Editing a minibinder against an acyl-CoA thioesterase

A proline, lying in a strand just past a pair of phenylalanines, marks this site on an acyl-CoA thioesterase from an Anaerolineales bacterium. A 65-residue minibinder meets it with two helices.

Target sequence: MISRDQFLFFQPLTVQYAELDGQGIVFYGNYLTYYDIAINEYIRATGLDYAAWVAQTGLDFNVVKATVEYKTPLKLGADLAVGVELARSGRSSLTWQLAIFPAEGSEPMAIGEVIWVCADQSSFSSRPVPDEIRDRLQSLSRVINV

Starting binder: DALEEFRKKVARVSEAIARALKEAEESGSKFKMKVAKDMIKNLPAFIKRFLKEYFEKKLEEELNQ

Predicted structure:
Amino acid sequence: MISRDQFLFFQPLTVQYAELDGQGIVFYGNYLTYYDIAINEYIRATGLDYAAWVAQTGLDFNVVKATVEYKTPLKLGADLAVGVELARSGRSSLTWQLAIFPAEGSEPMAIGEVIWVCADQSSFSSRPVPDEIRDRLQSLSRVINV
Amino acid sequence: DALEEFRKKVARVSEAIARALKEAEESGSKFKMKVAKDMIKNLPAFIKRFLKEYFEKKLEEELNQ
Repeated sequence: MISRDQFLFFQPLTVQYAELDGQGIVFYGNYLTYYDIAINEYIRATGLDYAAWVAQTGLDFNVVKATVEYKTPLKLGADLAVGVELARSGRSSLTWQLAIFPAEGSEPMAIGEVIWVCADQSSFSSRPVPDEIRDRLQSLSRVINV
Repeated sequence: DALEEFRKKVARVSEAIARALKEAEESGSKFKMKVAKDMIKNLPAFIKRFLKEYFEKKLEEELNQ
């Protein structure tokens, strides 16, 4: 069961009007945007200059799968804490675990995973995740090595 | 070695929490401050789990020499 206390890193977000659908709740596709924002802020918090790393190595990560389980609708003005951790890392892949929490409480309003594959930026051929990147990205997560 | 890996982990966690606190203070947002405090609240369990797994792994390496 995914709960608030399993995460070290949280990205605060507040629901904006532009993110709503015609029913007045967050459009289901915008959850992926929340996840992406939170992952990028997690990476920044590790001290990695991601853009510089991409430019220096020619490597990047591509999203190959994303899942969302919708538990409770998100409404205008809600303050959200998006928990992020690196749940697994393989030779060429990283699996991010995300959960969206209300301002108070331990029960998630949504949960999901995002899977990244390290690849050559120009050819899109997969490449091993460099050890120094793997080590840095694990630094705010419970996973030490997988 | 084991001590250096621990130092690196603690330094990065400390920097992340310090950044979150600074952003919360600069914004004046009570919500951002609560989020930063939640990161601190979870820190003891996070460190305890890290140390447990790390020392168990180190012991296995020594027994396999």

All structures and changes in binding here come from computer prediction, not from the lab. Each round edits the parent, meaning the best design so far. Edits are always in the binder, and the residues they touch are the target's.

1. Q: Binder A16, in the first helix, rests on target A45 and L140. How does A16T alter the interaction? A: Predicted binding is essentially unaltered, so the parent stays. Threonine packs on F9 and L140 and hydrogen-bonds to the A45 backbone, while binder V13 loses L140. The gains and losses may cancel.

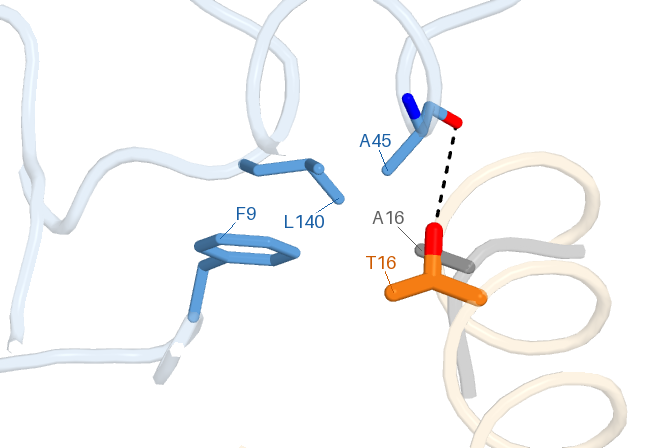
A16T near target F9, A45 and L140, with the old side chain gray, the new one orange and target residues blue. Throughout, dashed lines are the polar contacts of just the one model drawn; some don't hold up in repeat predictions, and the text doesn't count them.

2. Q: Binder M39, in the second helix, packs on target F9. Can the M39V variant out-bind the parent? A: No, it is predicted to fall far short and is dropped. The model cannot place it reliably. Short, branched valine probably lacks methionine's reach toward the aromatic ring.

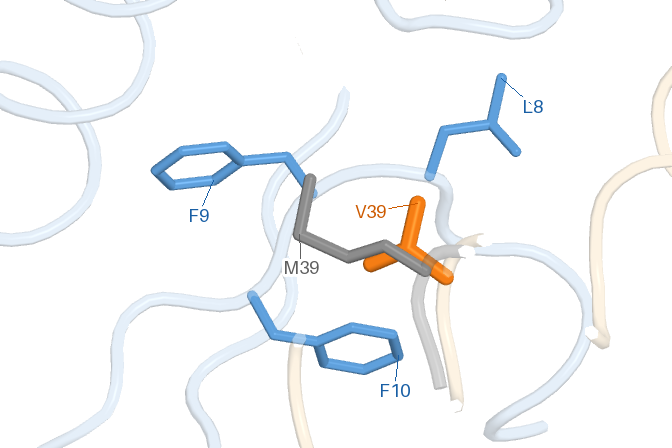
M39V beside target L8, F9 and F10.

3. Q: Binder F50, in the second helix, lies against target I144. Is F50R enhancing, neutral or detrimental for affinity? A: Neutral in the prediction, and the parent stands. Arginine packs on R142 and hydrogen-bonds to the S141 backbone, while binder K9 loses its backbone bonds to Q138 and S141. An aromatic ring seems optional here.

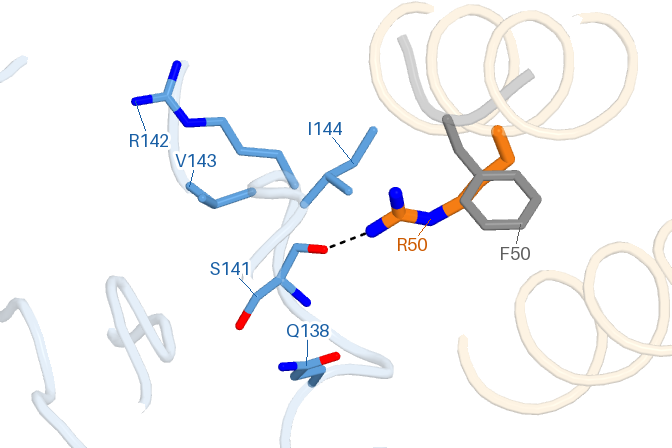
F50R with target Q138 and S141 through I144.

4. Q: Binder V35, in the second helix, touches target F10 and P12. Rate V35A as positive, negative or null for predicted affinity. A: Negative, most likely, so it is set aside. No dependable pose emerges. Alanine lacks valine's branching methyl groups, which presumably fill the space against these nonpolar rings.

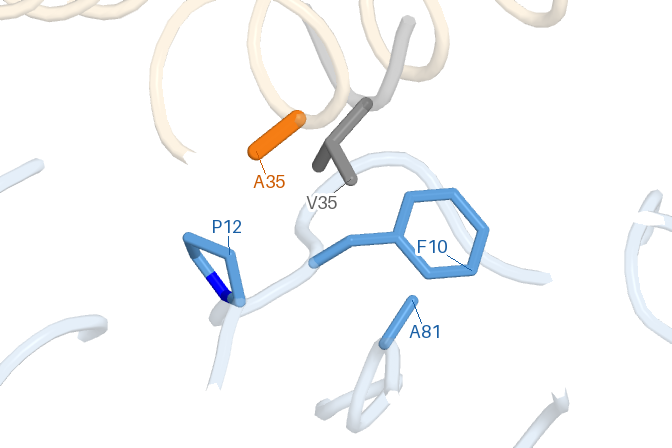
V35A near target F10, P12 and A81.

5. Q: Binder K34 forms a salt bridge with target E104, F46 packs on L8 and L140 through R142, and F50 touches I144. Does K34N+F46Y+F50I affect binding? A: It seems to: predicted binding weakens, and the parent remains. The pose is uncertain. Losing the bridge or adding a hydroxyl beside leucines could hurt, but the edits cannot be separated.

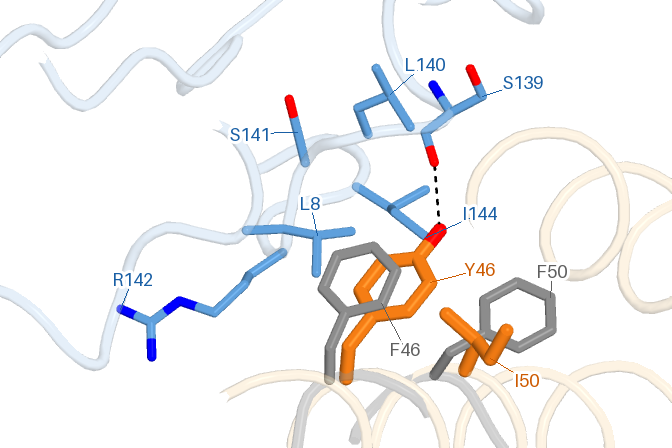
F46Y+F50I among target L8, L140, S141, R142 and I144.

6. Q: In the first helix, binder R12 packs on target R136 and S139, R19 on R44 and A45, and E23 pairs with R44. Would R12H+R19W+E23W tighten or loosen the grip? A: Loosen it greatly, the model predicts, so it is discarded. No convincing complex forms. Rigid rings may suit this charged surface less well than flexible side chains.

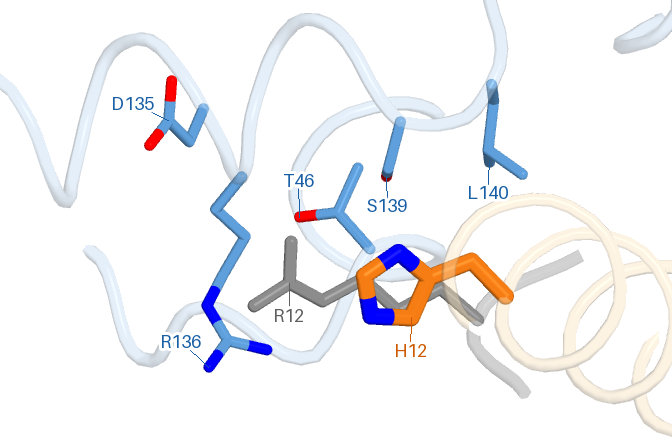
R12H near target T46, R136, S139 and L140.

7. Q: Binder F31 nestles among target P12, D79, L80, A81 and A103; E23 pairs with R44, and F46 covers L8 and L140. How does E23Y+F31M+F46M alter the interaction? A: The predicted interaction is greatly diminished, and the parent is kept. The binder finds no settled position. Removing both aromatic rings may cost packing, though no single edit can be blamed.

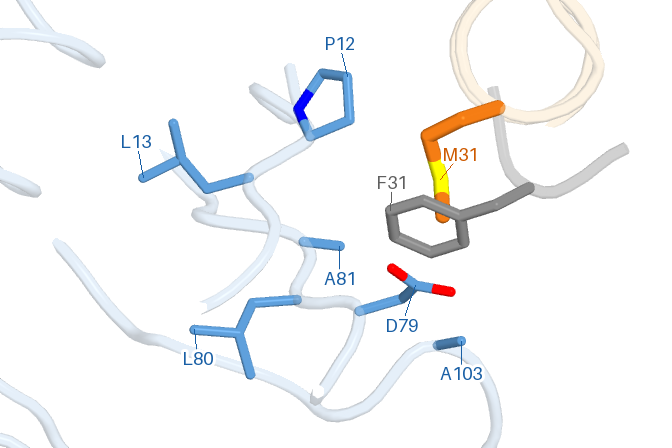
F31M among target P12, D79, L80, A81 and A103.

8. Q: Binder E23 makes a salt bridge to target R44. Can the E23H variant out-bind the parent? A: No, it ties in the prediction and is not adopted. Histidine makes no lasting contact, while binder N42 gains a hydrogen bond to the R4 backbone. The bridge appears dispensable.

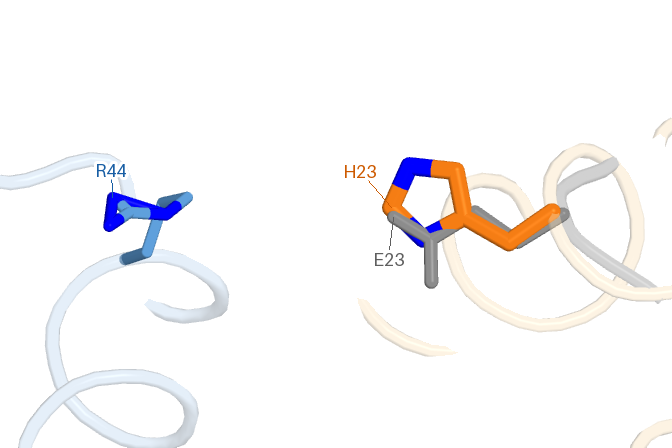
E23H beside target R44.

9. Q: Binder R19 touches target R44 and A45, F31 sits between P12 and A81, and D38 pairs with R4. Classify R19Q+F31W+D38N: enhancing, neutral or detrimental? A: Strongly detrimental to predicted affinity, so nothing carries forward. Its placement is unreliable. Tryptophan may crowd the phenylalanine's space, and asparagine gives up the charge that complements R4; either could matter.

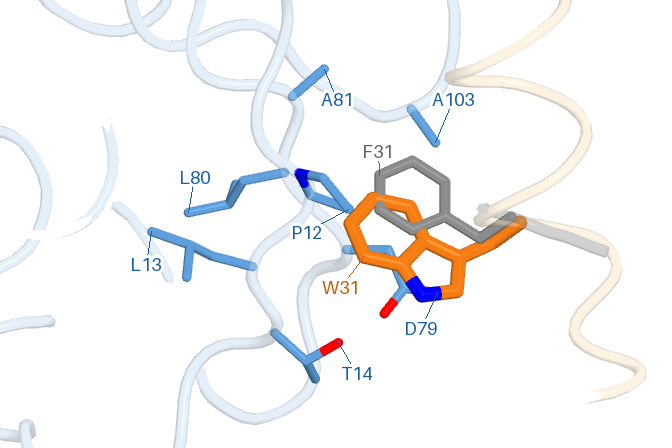
F31W among target P12, L13, T14, D79, L80, A81 and A103.

10. Q: Binder V35 packs on target F10 and P12. Is V35S positive, negative or null for affinity? A: Negative, most likely, according to the model, and the parent holds. The docking is again doubtful. Serine, like alanine, is smaller than valine, suggesting that this spot needs nonpolar bulk.

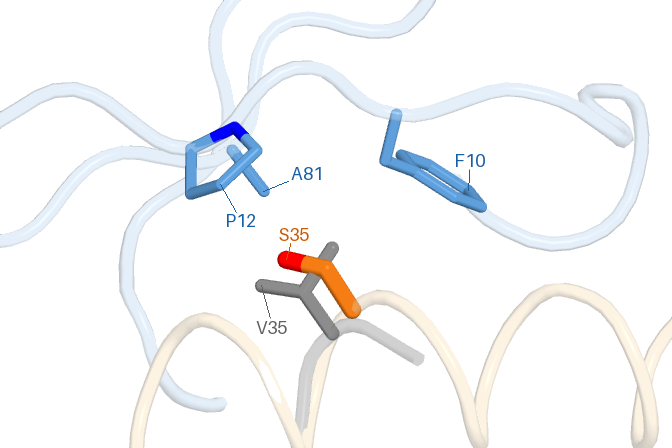
V35S near target F10, P12 and A81.

11. Q: Binder F46, in the second helix, spans target L8, L140, S141 and R142. Does F46M affect binding? A: It seems to: modelled binding weakens, so the edit is dropped. No clear pose results. Methionine is also hydrophobic, so the ring's broad, flat shape probably matters. This fits the losses in rounds 5 and 7, which also replace F46.

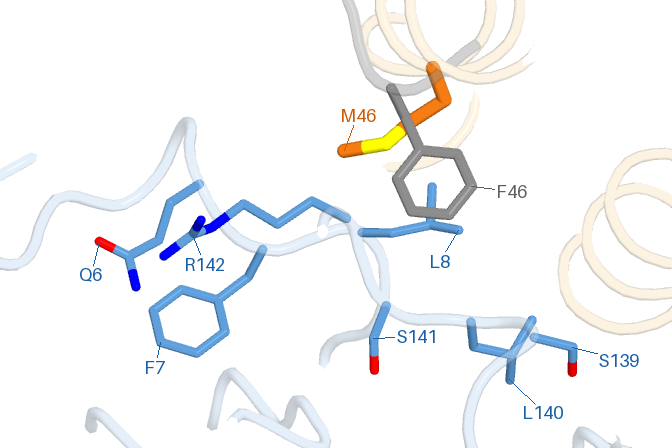
F46M with target L8, S139, L140, S141 and R142.

12. Q: Binder A16 rests on target A45 and L140, K34 pairs with E104, and K57 grazes N145. Would A16K+K34E+K57P tighten or loosen the grip? A: Loosen it sharply, by prediction; the parent stays. The model offers no trustworthy arrangement. Lysine may crowd a nonpolar spot, glutamate may repel E104, and proline may kink the second helix.

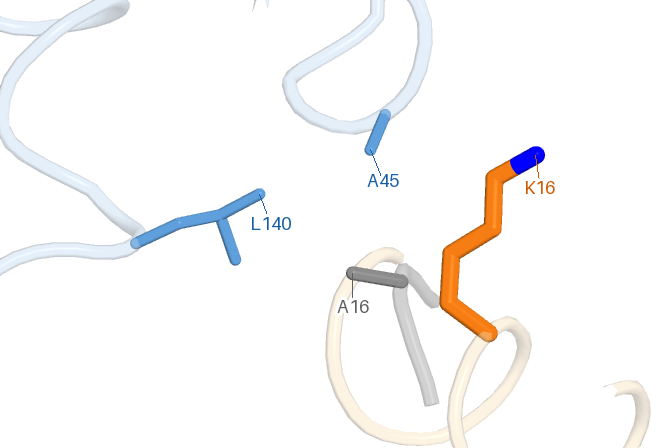
A16K beside target A45 and L140.

13. Q: Binder K32, in the second helix, leans on target P12. How does K32D alter the interaction? A: The predicted interaction is greatly enhanced, and this variant becomes the parent. Aspartate still packs on P12. Farther along the helix, binder R49 gains a hydrogen bond to the D5 backbone, and F50 and E53 meet V143. The local contact does not explain the gain; the helix may sit slightly differently.

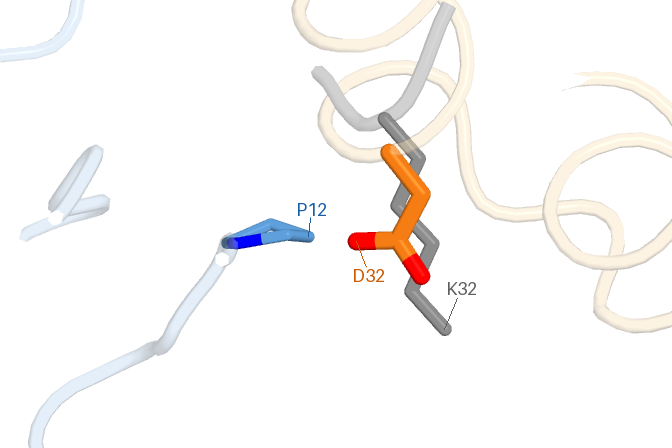
K32D against target P12.

14. Q: Binder A16 touches target A45 and L140, M39 packs on F9, and R49 hydrogen-bonds to the D5 and Q6 backbone. Can A16S+M39R+R49Y out-bind the new parent? A: No, it falls far short in the prediction and is discarded. Its pose is unresolved. Putting a charge against F9 is a plausible cause, given the sensitivity of M39 in round 2, but the other edits may contribute.

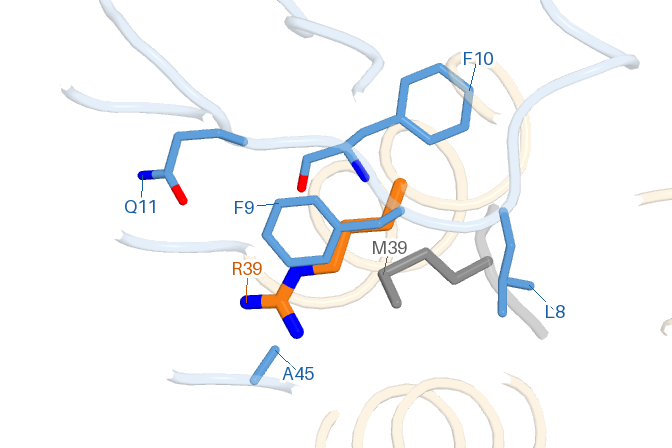
M39R, with the variant laid onto the earlier design's pose, near target L8, F9, F10, Q11 and A45.

15. Q: Binder K9 hydrogen-bonds to the backbone of target Q138, S139 and S141; R12 packs on R136 and S139 and bonds to the D135 backbone; E53 pairs with R142. Is K9R+R12A+E53K enhancing, neutral or detrimental? A: Strongly detrimental, as modelled, so the parent remains. R9 keeps only the S141 bond, A12 scarcely reaches the target, and K53 has no stable partner. Together these losses probably loosen the hold on the target's C-terminal stretch.

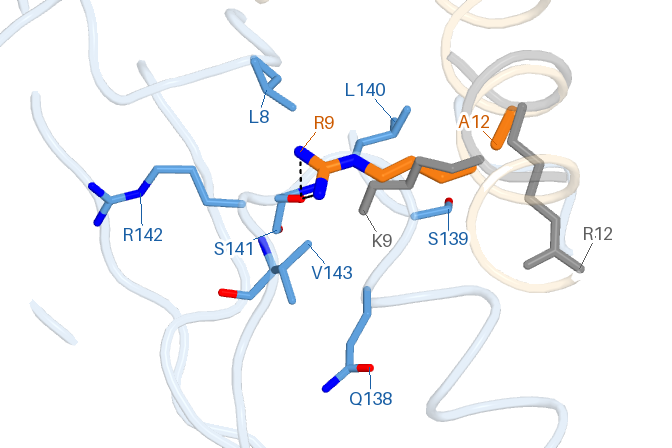
K9R+R12A with target L8 and Q138 through V143.

16. Q: Binder R19 lies against the like-charged target R44, D32 packs on P12, and binder P44 makes no lasting contact. Rate R19Q+D32K+P44V as positive, negative or null for predicted affinity. A: Strongly positive, most likely, and it becomes the parent. Q19 and V44 stay off the target, and K32 packs on P12. Binder K9 gains packing on S141 and I144 and a bond to the V143 backbone. Glutamine may relieve repulsion, and replacing proline may steady the second helix, but neither is tested alone. Lysine's return shows that a good prediction does not require aspartate at 32.

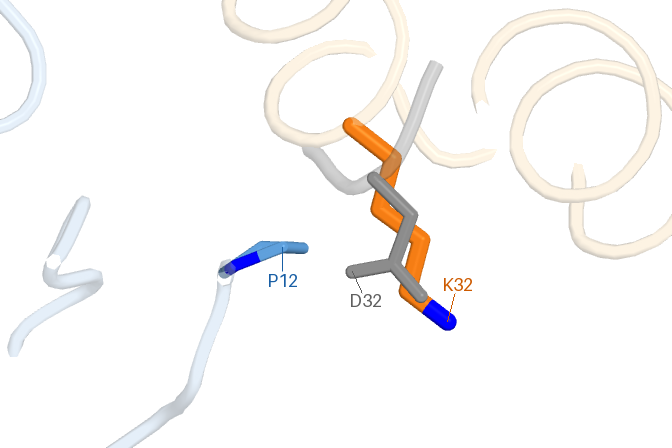
D32K against target P12.

17. Q: Binder N42, in the second helix, hydrogen-bonds to the backbone of target R4 and F7 and packs on D5. Does N42L affect binding? A: It seems to: predicted binding weakens, so the parent is kept. Leucine packs on D5 and F10, but its side chain cannot hydrogen-bond. The added packing apparently fails to repay the lost polar contacts.

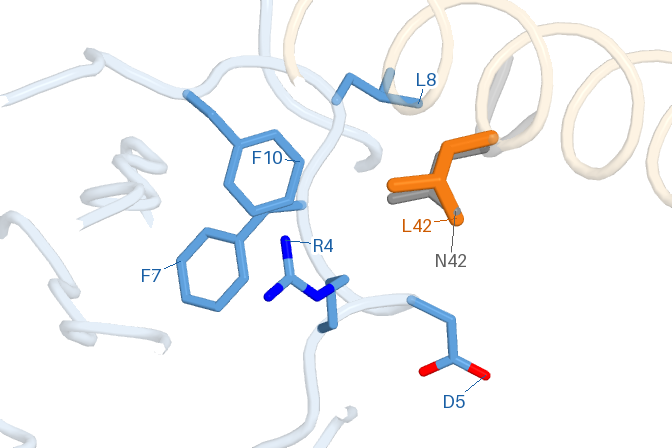
N42L among target R4, D5, F7, L8 and F10.

The best design is that of round 16. It differs from the start only by R19Q+P44V and is predicted to bind far better, in a confidently modelled complex.

Final binder: DALEEFRKKVARVSEAIAQALKEAEESGSKFKMKVAKDMIKNLVAFIKRFLKEYFEKKLEEELNQ

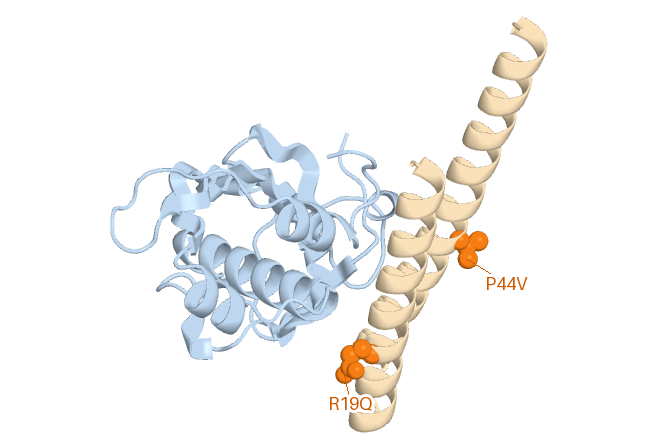
The final complex, with the target pale blue, the binder pale orange and the side chains that differ from the start as orange spheres.

The predictions favor well-fitted nonpolar side chains along the binder's second helix: valine at 35 against target F10 and P12, long methionine at 39 against F9, and phenylalanine at 46 against L8. Binder F31 packs among target P12, L80 and A81 and looks worth keeping, though it is changed only alongside other edits.

Around this core, they favor polar groups that meet the target's backbone, notably binder N42 at R4 and F7 and, less certainly, K9 at Q138, S141 and V143. The salt bridges from binder K34 to target E104 and from D38 to R4 persist, but neither is tested alone. Binder positions 16, 23 and 50 tolerate threonine, histidine and arginine respectively, and 32 accepts either charge. The best model pairs an uncharged residue at 19 with a non-proline at 44. The predictions argue against shrinking binder V35 or M39, removing the ring of F46, or trading the hydrogen bonds of N42 for hydrophobic packing.